# Fitting an antibody to the RNase P protein

A surface rich in arginine and lysine poses a chemical problem for a binder, which must accommodate positive charges, satisfy exposed backbone groups and cover the nonpolar patches between them. The target here was such a protein, the ribonuclease P protein component from Alphaproteobacteria, and the binder was an antibody Fv. All structures and effects on binding were computed, and none was measured in an assay.

Target sequence: MERIVKRQDFLAAAKSSSFAARGVVVQMRDRKDEKPARAGFTVTKKLGGAVTRNRIKRRLREAARLTLPELAEPGRDYVLIGRAKGLERPFSSLQNDIRTALKRLHTTDR

Starting Fv: VH: EVQLVESGGGLVQPGGSLRLSCAASGFSLSIYPSNWVRQAPGKGLEWVGQINNGSRKDTTHYAESVKGRFTISRDDSKNSLYLQMNSLKTEDTAVYYCARISYNPIDPRDYWGQGTTVTVSS VL: DIVMTQTPLSLSVTPGQPASISCKSSQSLEDEHIPAMLNWVLQKPGQSPQRLIYEASKRLSGVPDRFSGSGSGTDFTLKISRVEAEDVGVYYCMQTRNLITFGQGTKLEIK

Computed backbone of the complex, before any changes:
């Protein structure tokens, strides 16, 4: 799964469809191309200091690595935004939060 | 500045048709789901229907009270939302709002138009 | 469709006194992965509706902390700890779990 790195691509996703599950918010942008799906990860400063935010990001990256390849659609960018509850959730629940969010986004933005 | 402006309301007889418009500015309607909500005189808010963003395919949903009679569409070139109302009934009399209602907890703000009045009367 | 039922439908309050509004849904507005998709909306006289609370208990920016939401599953409450004149209007609960449905509204007046 390719990664989103440019700030402008994060900003574009922030203006796109989104859905909030308990441990993660997912934003989904249609690039309108045929290139592979991309994933990006963010955590707001309100969730804690750098160590805490990096831990949230690592858990999200690993959960996404195990879920997005089977669910992501070509030509789309997916930004996963950490929520405080995500640290407390079992890792399998966080994976299912991602699956739930993508299913809802794909159903409402077809 | 985000702005929504409804138009096209008026007086119509039962069984008639009317098309409402909602012009959006400050954002693209193709990015966010758009809703029609109505409020009958002296009554509460009633959701009428929704069109999801058109990134790949527009999907529409309707309240049971209007399904089959009302159709929501969007024209991206004019950044405008439409409500085609057919087979109108007296109980469809209401102020009709277009609204951008957020599902995003990072930005949970909503935007509403001023409303346009539809009166269905003999 | 998810049906939303509010009580009371009308409430007359002396300024400075508390107010409480109940909302019940016909189906759960949450599950293991979805937070409670219950919102509170205020329509002041002559104005468009404005959201006060999302996810049952979270206030929007600019909403005074005298407004608090609580509840889970199918039962939710909005409380105003000290009612002020600017709080007059009609309060709706609004579910966003499956499309959108409003409660009937609760008219809050100052006596």

Numbering is sequential along each chain. Binder residues are labelled heavy-chain or light-chain, and other numbered residues belong to the target. Each mutant was made from the current lead and compared with it, beginning with the starting Fv.

## The heavy-chain loops and their light-chain neighbours

The first mutant combined heavy-chain N to S at position 52 with light-chain D to W at position 31. The asparagine had rested against target T108 and hydrogen-bonded to its backbone, while the aspartate's backbone had bonded to R22. Predicted affinity fell sharply. Serine made no lasting contact, whereas tryptophan kept the backbone bond. Losing the hold on T108 may have mattered, but the mutations were not separated.

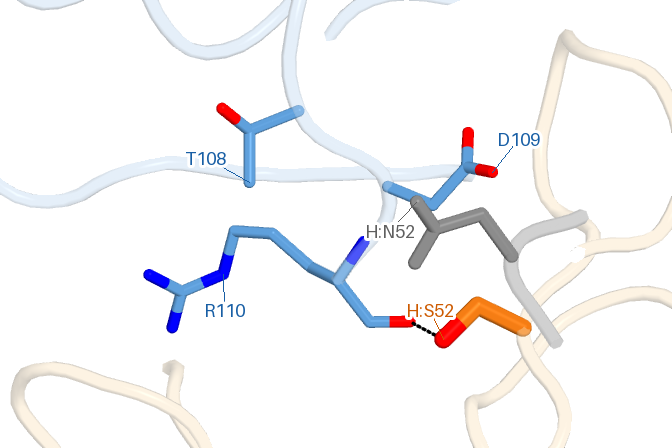
Heavy-chain N to S at position 52 near T108, D109 and R110, with the old side chain gray, the new one orange and target residues blue. These views use one predicted model apiece and draw its polar contacts as dashes; a bond that most other predictions lack is treated as absent in the text.

Next came heavy-chain I to L at position 31 and K to M at position 57. The isoleucine had only grazed K15, S16 and S17, and the lysine had no regular partner. The predicted effect was neutral, so the lead stayed. Leucine settled against K15, but heavy-chain R56 lost its salt bridge to D30, and such shifts may have cancelled.

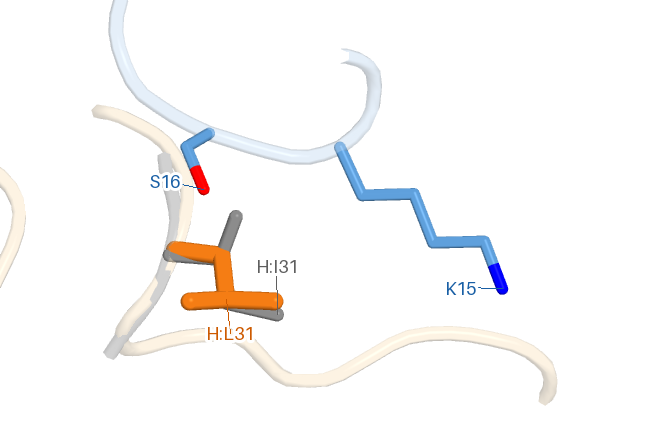
Heavy-chain I to L at position 31, with target K15 and S16.

In CDR-H3, heavy-chain Y to N at position 103 accompanied P to T at position 105. The tyrosine had brushed S18 and A20, and the proline had lain against A20 and V25. Predicted affinity rose, and this mutant became the current lead. Asparagine lightly touched S18, F19 and R104, while threonine stayed against A20. These contacts did not explain the gain or show which mutation supplied it.

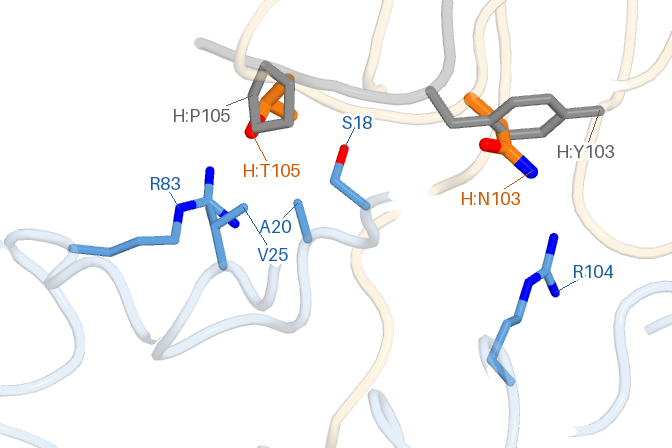
Heavy-chain Y to N at position 103 and P to T at position 105, with target S18, A20, V25, R83 and R104.

Heavy-chain T to A at position 105 was then paired with light-chain E to A at position 32. The threonine had contacted A20, and the glutamate's side chain had formed a salt bridge with R89 and a hydrogen bond with S93. The predicted effect was negative. Light-chain A32 kept only the backbone bonds to R22 and R89, and heavy-chain A105 scarcely reached the target. The lost charge pair was a plausible cause, though either truncation could have contributed.

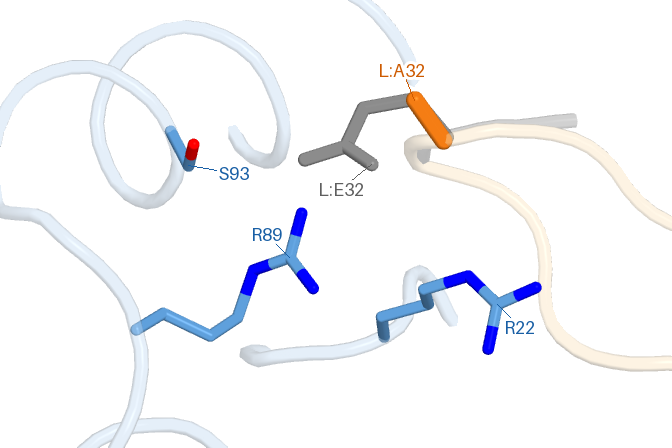
Light-chain E to A at position 32, with target R22, R89 and S93.

Another mutant carried heavy-chain R to Y at position 56 and light-chain N to R at position 98. The original arginine had paired with D30, bonded to the P74 backbone and lain against the like-charged R76; the asparagine had no stable contact. Predicted affinity hardly moved, and the lead was retained. Tyrosine skimmed H106, T107 and T108, and the new arginine found no partner. New bonds elsewhere, including one between the backbones of heavy-chain N104 and target A20, may have compensated.

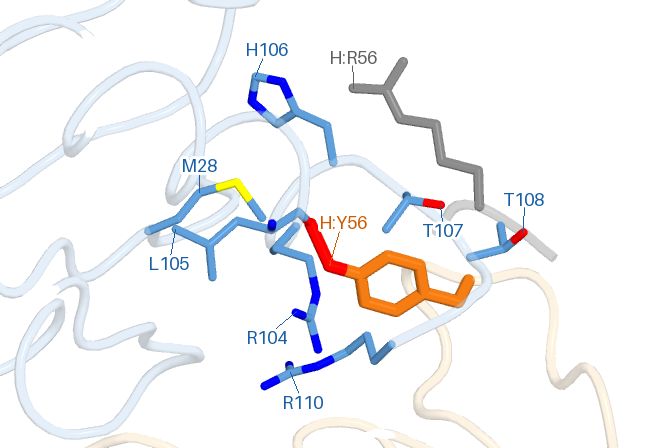
Heavy-chain R to Y at position 56 near target H106, T107 and T108, with the old binder overlaid on the new pose.

## CDR-L1, CDR-H3 and CDR-H1

Light-chain H to D at position 33 was tested alone. The histidine had nestled against S93, N96 and T100 on a target helix, hydrogen-bonded to D97 and made a backbone bond with R22. The predicted effect was strongly negative. The mutant could not be placed reliably, so its contacts were unknown. Aspartate probably filled the space poorly and brought negative charge close to D97: even a basic protein has acidic spots.

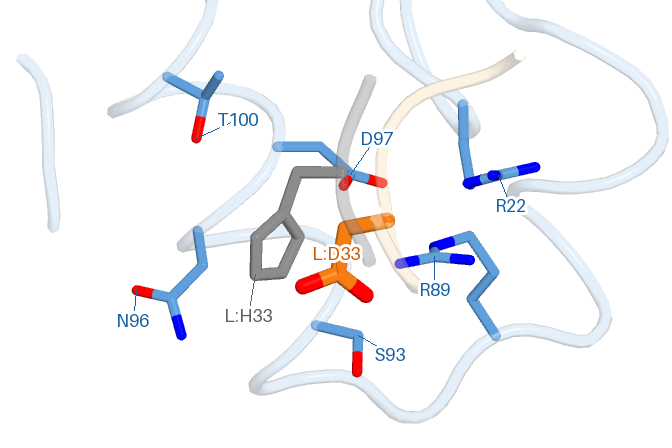
Light-chain H to D at position 33, overlaid on the earlier design's pose, with target R22, R89, S93, N96, D97 and T100.

Heavy-chain T to M at position 105 replaced the threonine lying against A20. Predicted affinity fell. Methionine also touched A20, so the contacts gave no clear reason, although a longer chain without a hydroxyl may have suited the site less well.

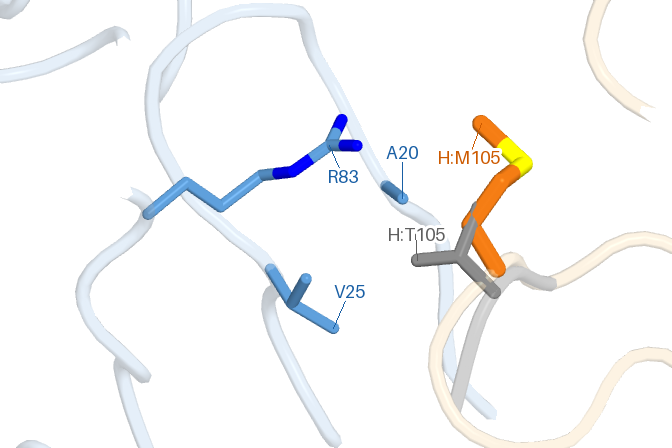
Heavy-chain T to M at position 105, with target A20, V25 and R83.

In CDR-H1, heavy-chain Y to H at position 32 changed a residue that had only just reached K15. The predicted effect was positive, and the mutation was carried forward. Histidine sat against S16, and heavy-chain S55 gained a backbone bond with target H106. The smaller ring may have let the loops seat more closely.

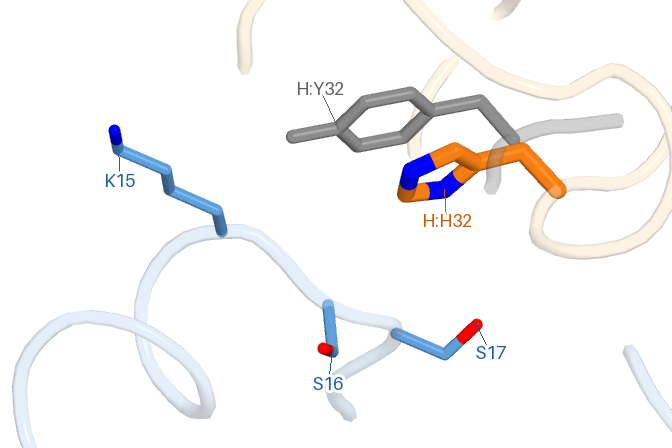
Heavy-chain Y to H at position 32, with target K15, S16 and S17.

Light-chain P to M at position 35 removed a proline that had rested on A21 and R22. A fall in predicted affinity followed. Methionine retained only R22, and heavy-chain H32 lost contact with S16. Proline restricts the backbone, so it may also have held CDR-L1 in a useful shape.

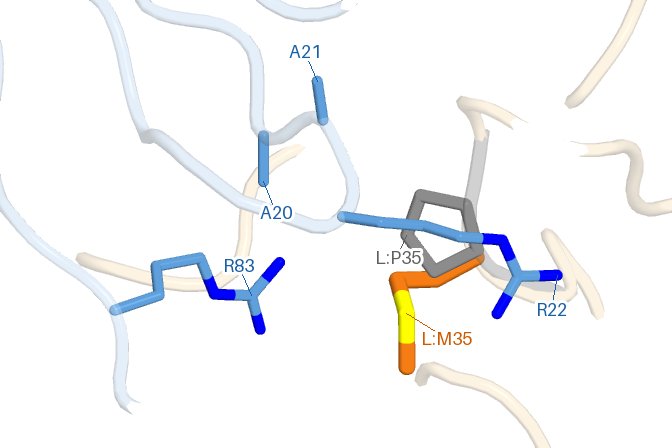
Light-chain P to M at position 35, with target A20, A21, R22 and R83.

Heavy-chain T to F at position 105 replaced a threonine that, in the current lead, hydrogen-bonded to S18. Predicted affinity fell steeply. Phenylalanine lay against A20 without that bond, and heavy-chain H32 and S55 lost their contacts with target S16 and H106. Together with the methionine result, this suggested a site suited to a small polar side chain.

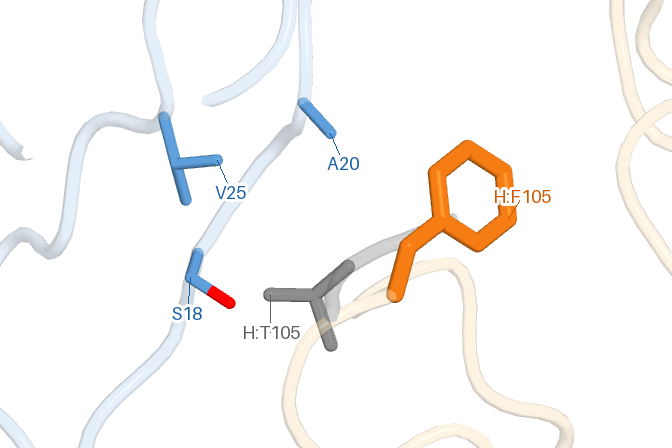
Heavy-chain T to F at position 105, with target S18, A20 and V25.

## Around the target's C-terminal end

One CDR-H2 mutant joined heavy-chain N to S at position 53 with G to K at position 54. The asparagine had grazed T108, and the glycine's backbone had hydrogen-bonded to it. The predicted effect was large and negative. Neither new residue held a contact, and heavy-chain S55 lost its backbone bond with H106, suggesting a displaced loop.

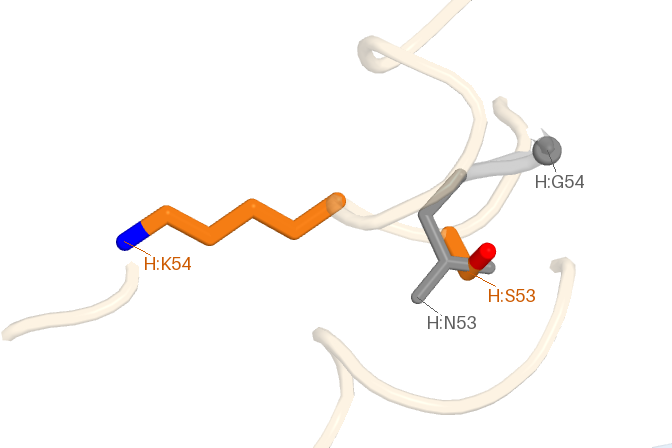
Heavy-chain N to S at position 53 and G to K at position 54, with the old binder overlaid on the new pose and no target residue drawn.

Heavy-chain G to K at position 54 was then made alone, again replacing the glycine bonded to T108. Predicted affinity fell sharply, so this mutation sufficed for a large loss. The bonds to T108 and H106 disappeared, and lysine lay near target K32. Charge repulsion and the loss of glycine's backbone freedom were both plausible causes.

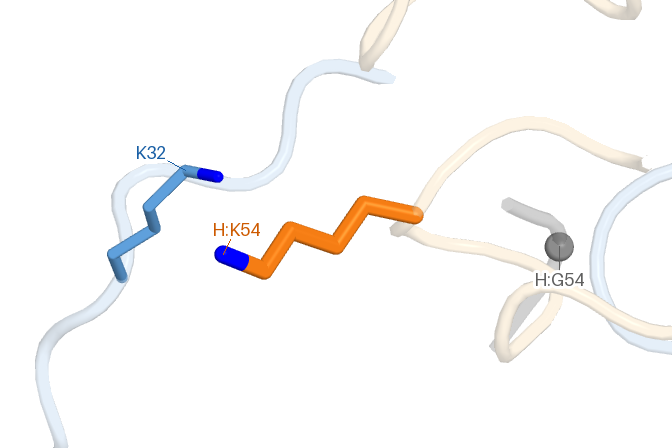
Heavy-chain G to K at position 54 near target K32, with the old binder overlaid on the new pose.

Light-chain D to T at position 31 came with light-chain R to Y at position 97. The old residues had bonded through their backbones to R22 and R104, respectively, and the arginine had placed its positive charge near R104. Predicted affinity rose, and both mutations entered the current lead. Both backbone bonds persisted, while the like-charge pairing vanished. Relief of repulsion was the likely reason, although the threonine's share was unknown.

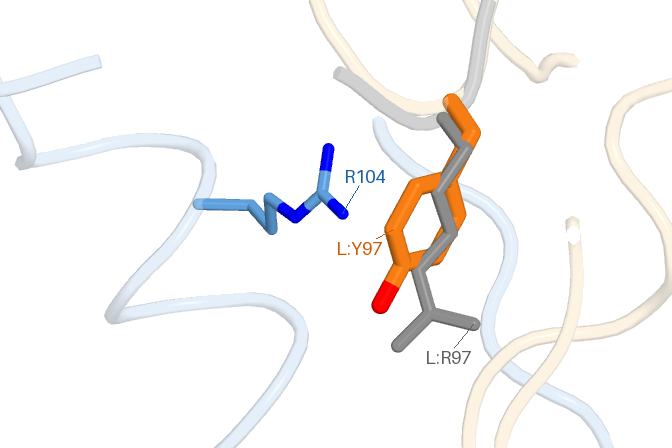
Light-chain R to Y at position 97, with target R104.

Heavy-chain T to S at position 59 trimmed a residue resting on T108. Predicted affinity was essentially unchanged, and threonine was kept. Serine preserved the contact and added a hydrogen bond to the T108 backbone, which may merely have replaced a bond to water.

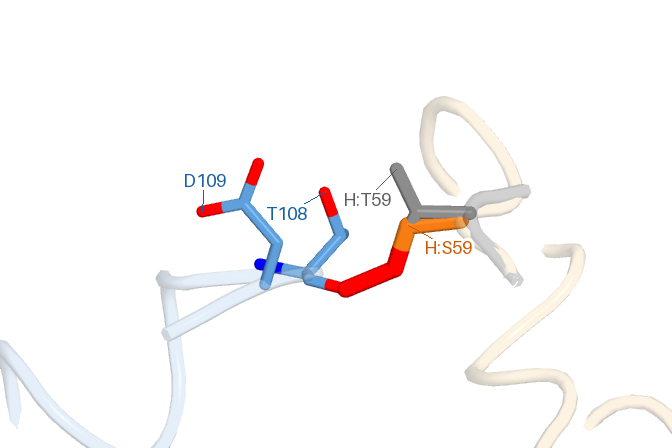
Heavy-chain T to S at position 59, with target T108 and D109.

## CDR-L2 and the target's S16 to A20 segment

Heavy-chain I to H at position 31 was combined with light-chain K to D at position 58. The isoleucine now lay against S16 and bonded through its backbone to S17, while the lysine sat near the like-charged R83. The predicted effect was neutral, leaving the lead in place. Aspartate formed a salt bridge with K85, but histidine only brushed S17, so a gain may have offset a loss.

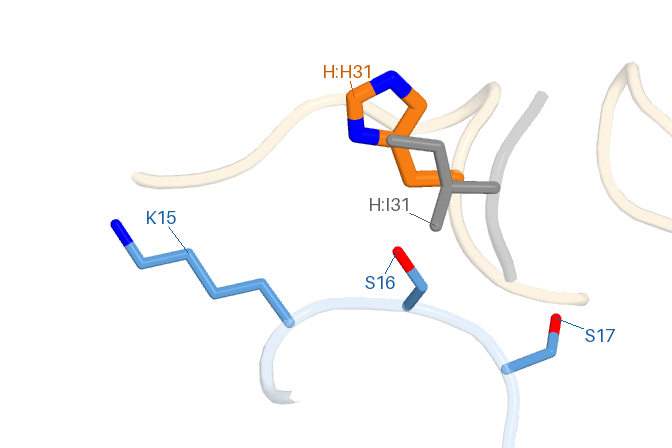
Heavy-chain I to H at position 31, with target K15, S16 and S17.

Light-chain K to D at position 58, beside R83, was also paired with heavy-chain N to F at position 104. The asparagine had touched F19 and bonded to the A20 backbone through both its backbone and its side chain. Predicted affinity stayed about level, and neither mutation was kept. The K85 salt bridge reappeared, while phenylalanine covered S18 and F19 without the A20 bonds, perhaps another even trade.

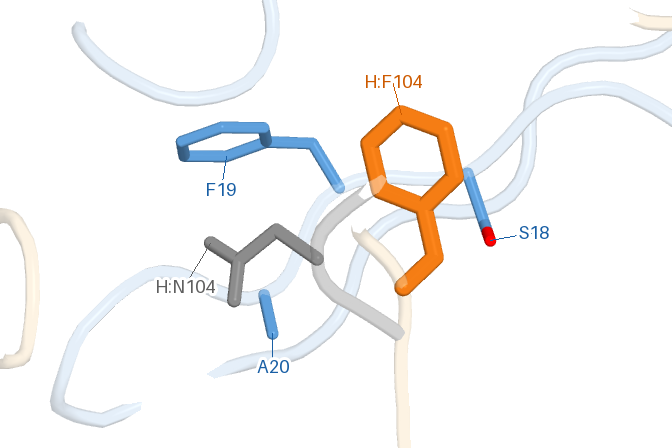
Heavy-chain N to F at position 104, with target S18, F19 and A20.

Heavy-chain I to G at position 31, with light-chain K to D at position 58, removed the side chain against S16 and the lysine near R83. No appreciable change in predicted affinity resulted, and the lead stood. Glycine barely reached S17, and aspartate again paired with K85. Because the aspartate was never tested alone, its own value remained uncertain.

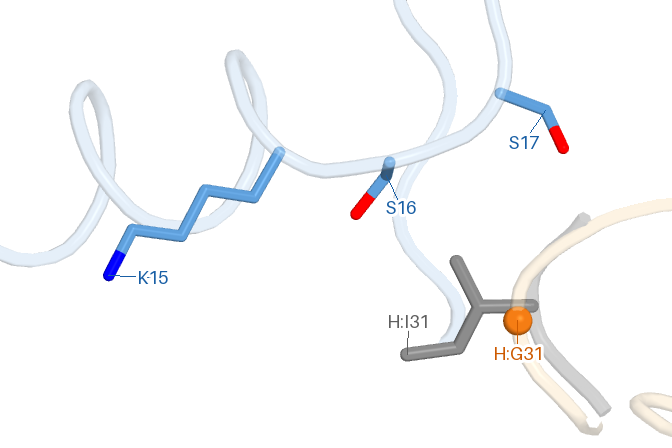
Heavy-chain I to G at position 31, with target K15, S16 and S17.

## The whole interface

The best design carried heavy-chain H32, N103 and T105 together with light-chain T31 and Y97, and its predicted affinity was far above that of the start.

Its sequence: VH: EVQLVESGGGLVQPGGSLRLSCAASGFSLSIHPSNWVRQAPGKGLEWVGQINNGSRKDTTHYAESVKGRFTISRDDSKNSLYLQMNSLKTEDTAVYYCARISNNTIDPRDYWGQGTTVTVSS VL: DIVMTQTPLSLSVTPGQPASISCKSSQSLETEHIPAMLNWVLQKPGQSPQRLIYEASKRLSGVPDRFSGSGSGTDFTLKISRVEAEDVGVYYCMQTYNLITFGQGTKLEIK

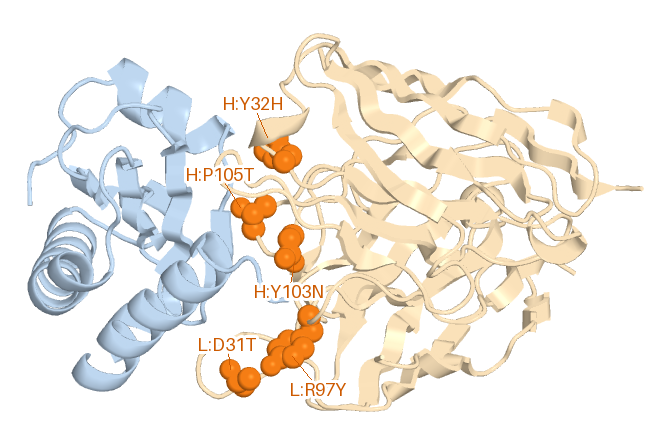
The final complex, with the target pale blue, the binder pale orange and side chains that differ from the start as orange spheres.

On the light-chain side, the predictions favored a CDR-L1 whose backbone gripped target R22, with histidine at position 33 against the helix bearing D97 and proline at position 35 against A21. Light-chain glutamates at positions 30, 32 and 55 met target R22, R89 and R83, and an uncharged residue at light-chain position 97 appeared to suit R104, though none of these was tested singly.

On the heavy-chain side, they favored histidine at position 32 beside S16, glycine at position 54 in CDR-H2, and a small polar threonine at position 105 beside S18. Heavy-chain positions 31 and 59 seemed more tolerant. The predictions argued against bulk at heavy-chain position 105, against giving up the loop glycine or light-chain proline, and against introducing a like charge beside target D97 or K32.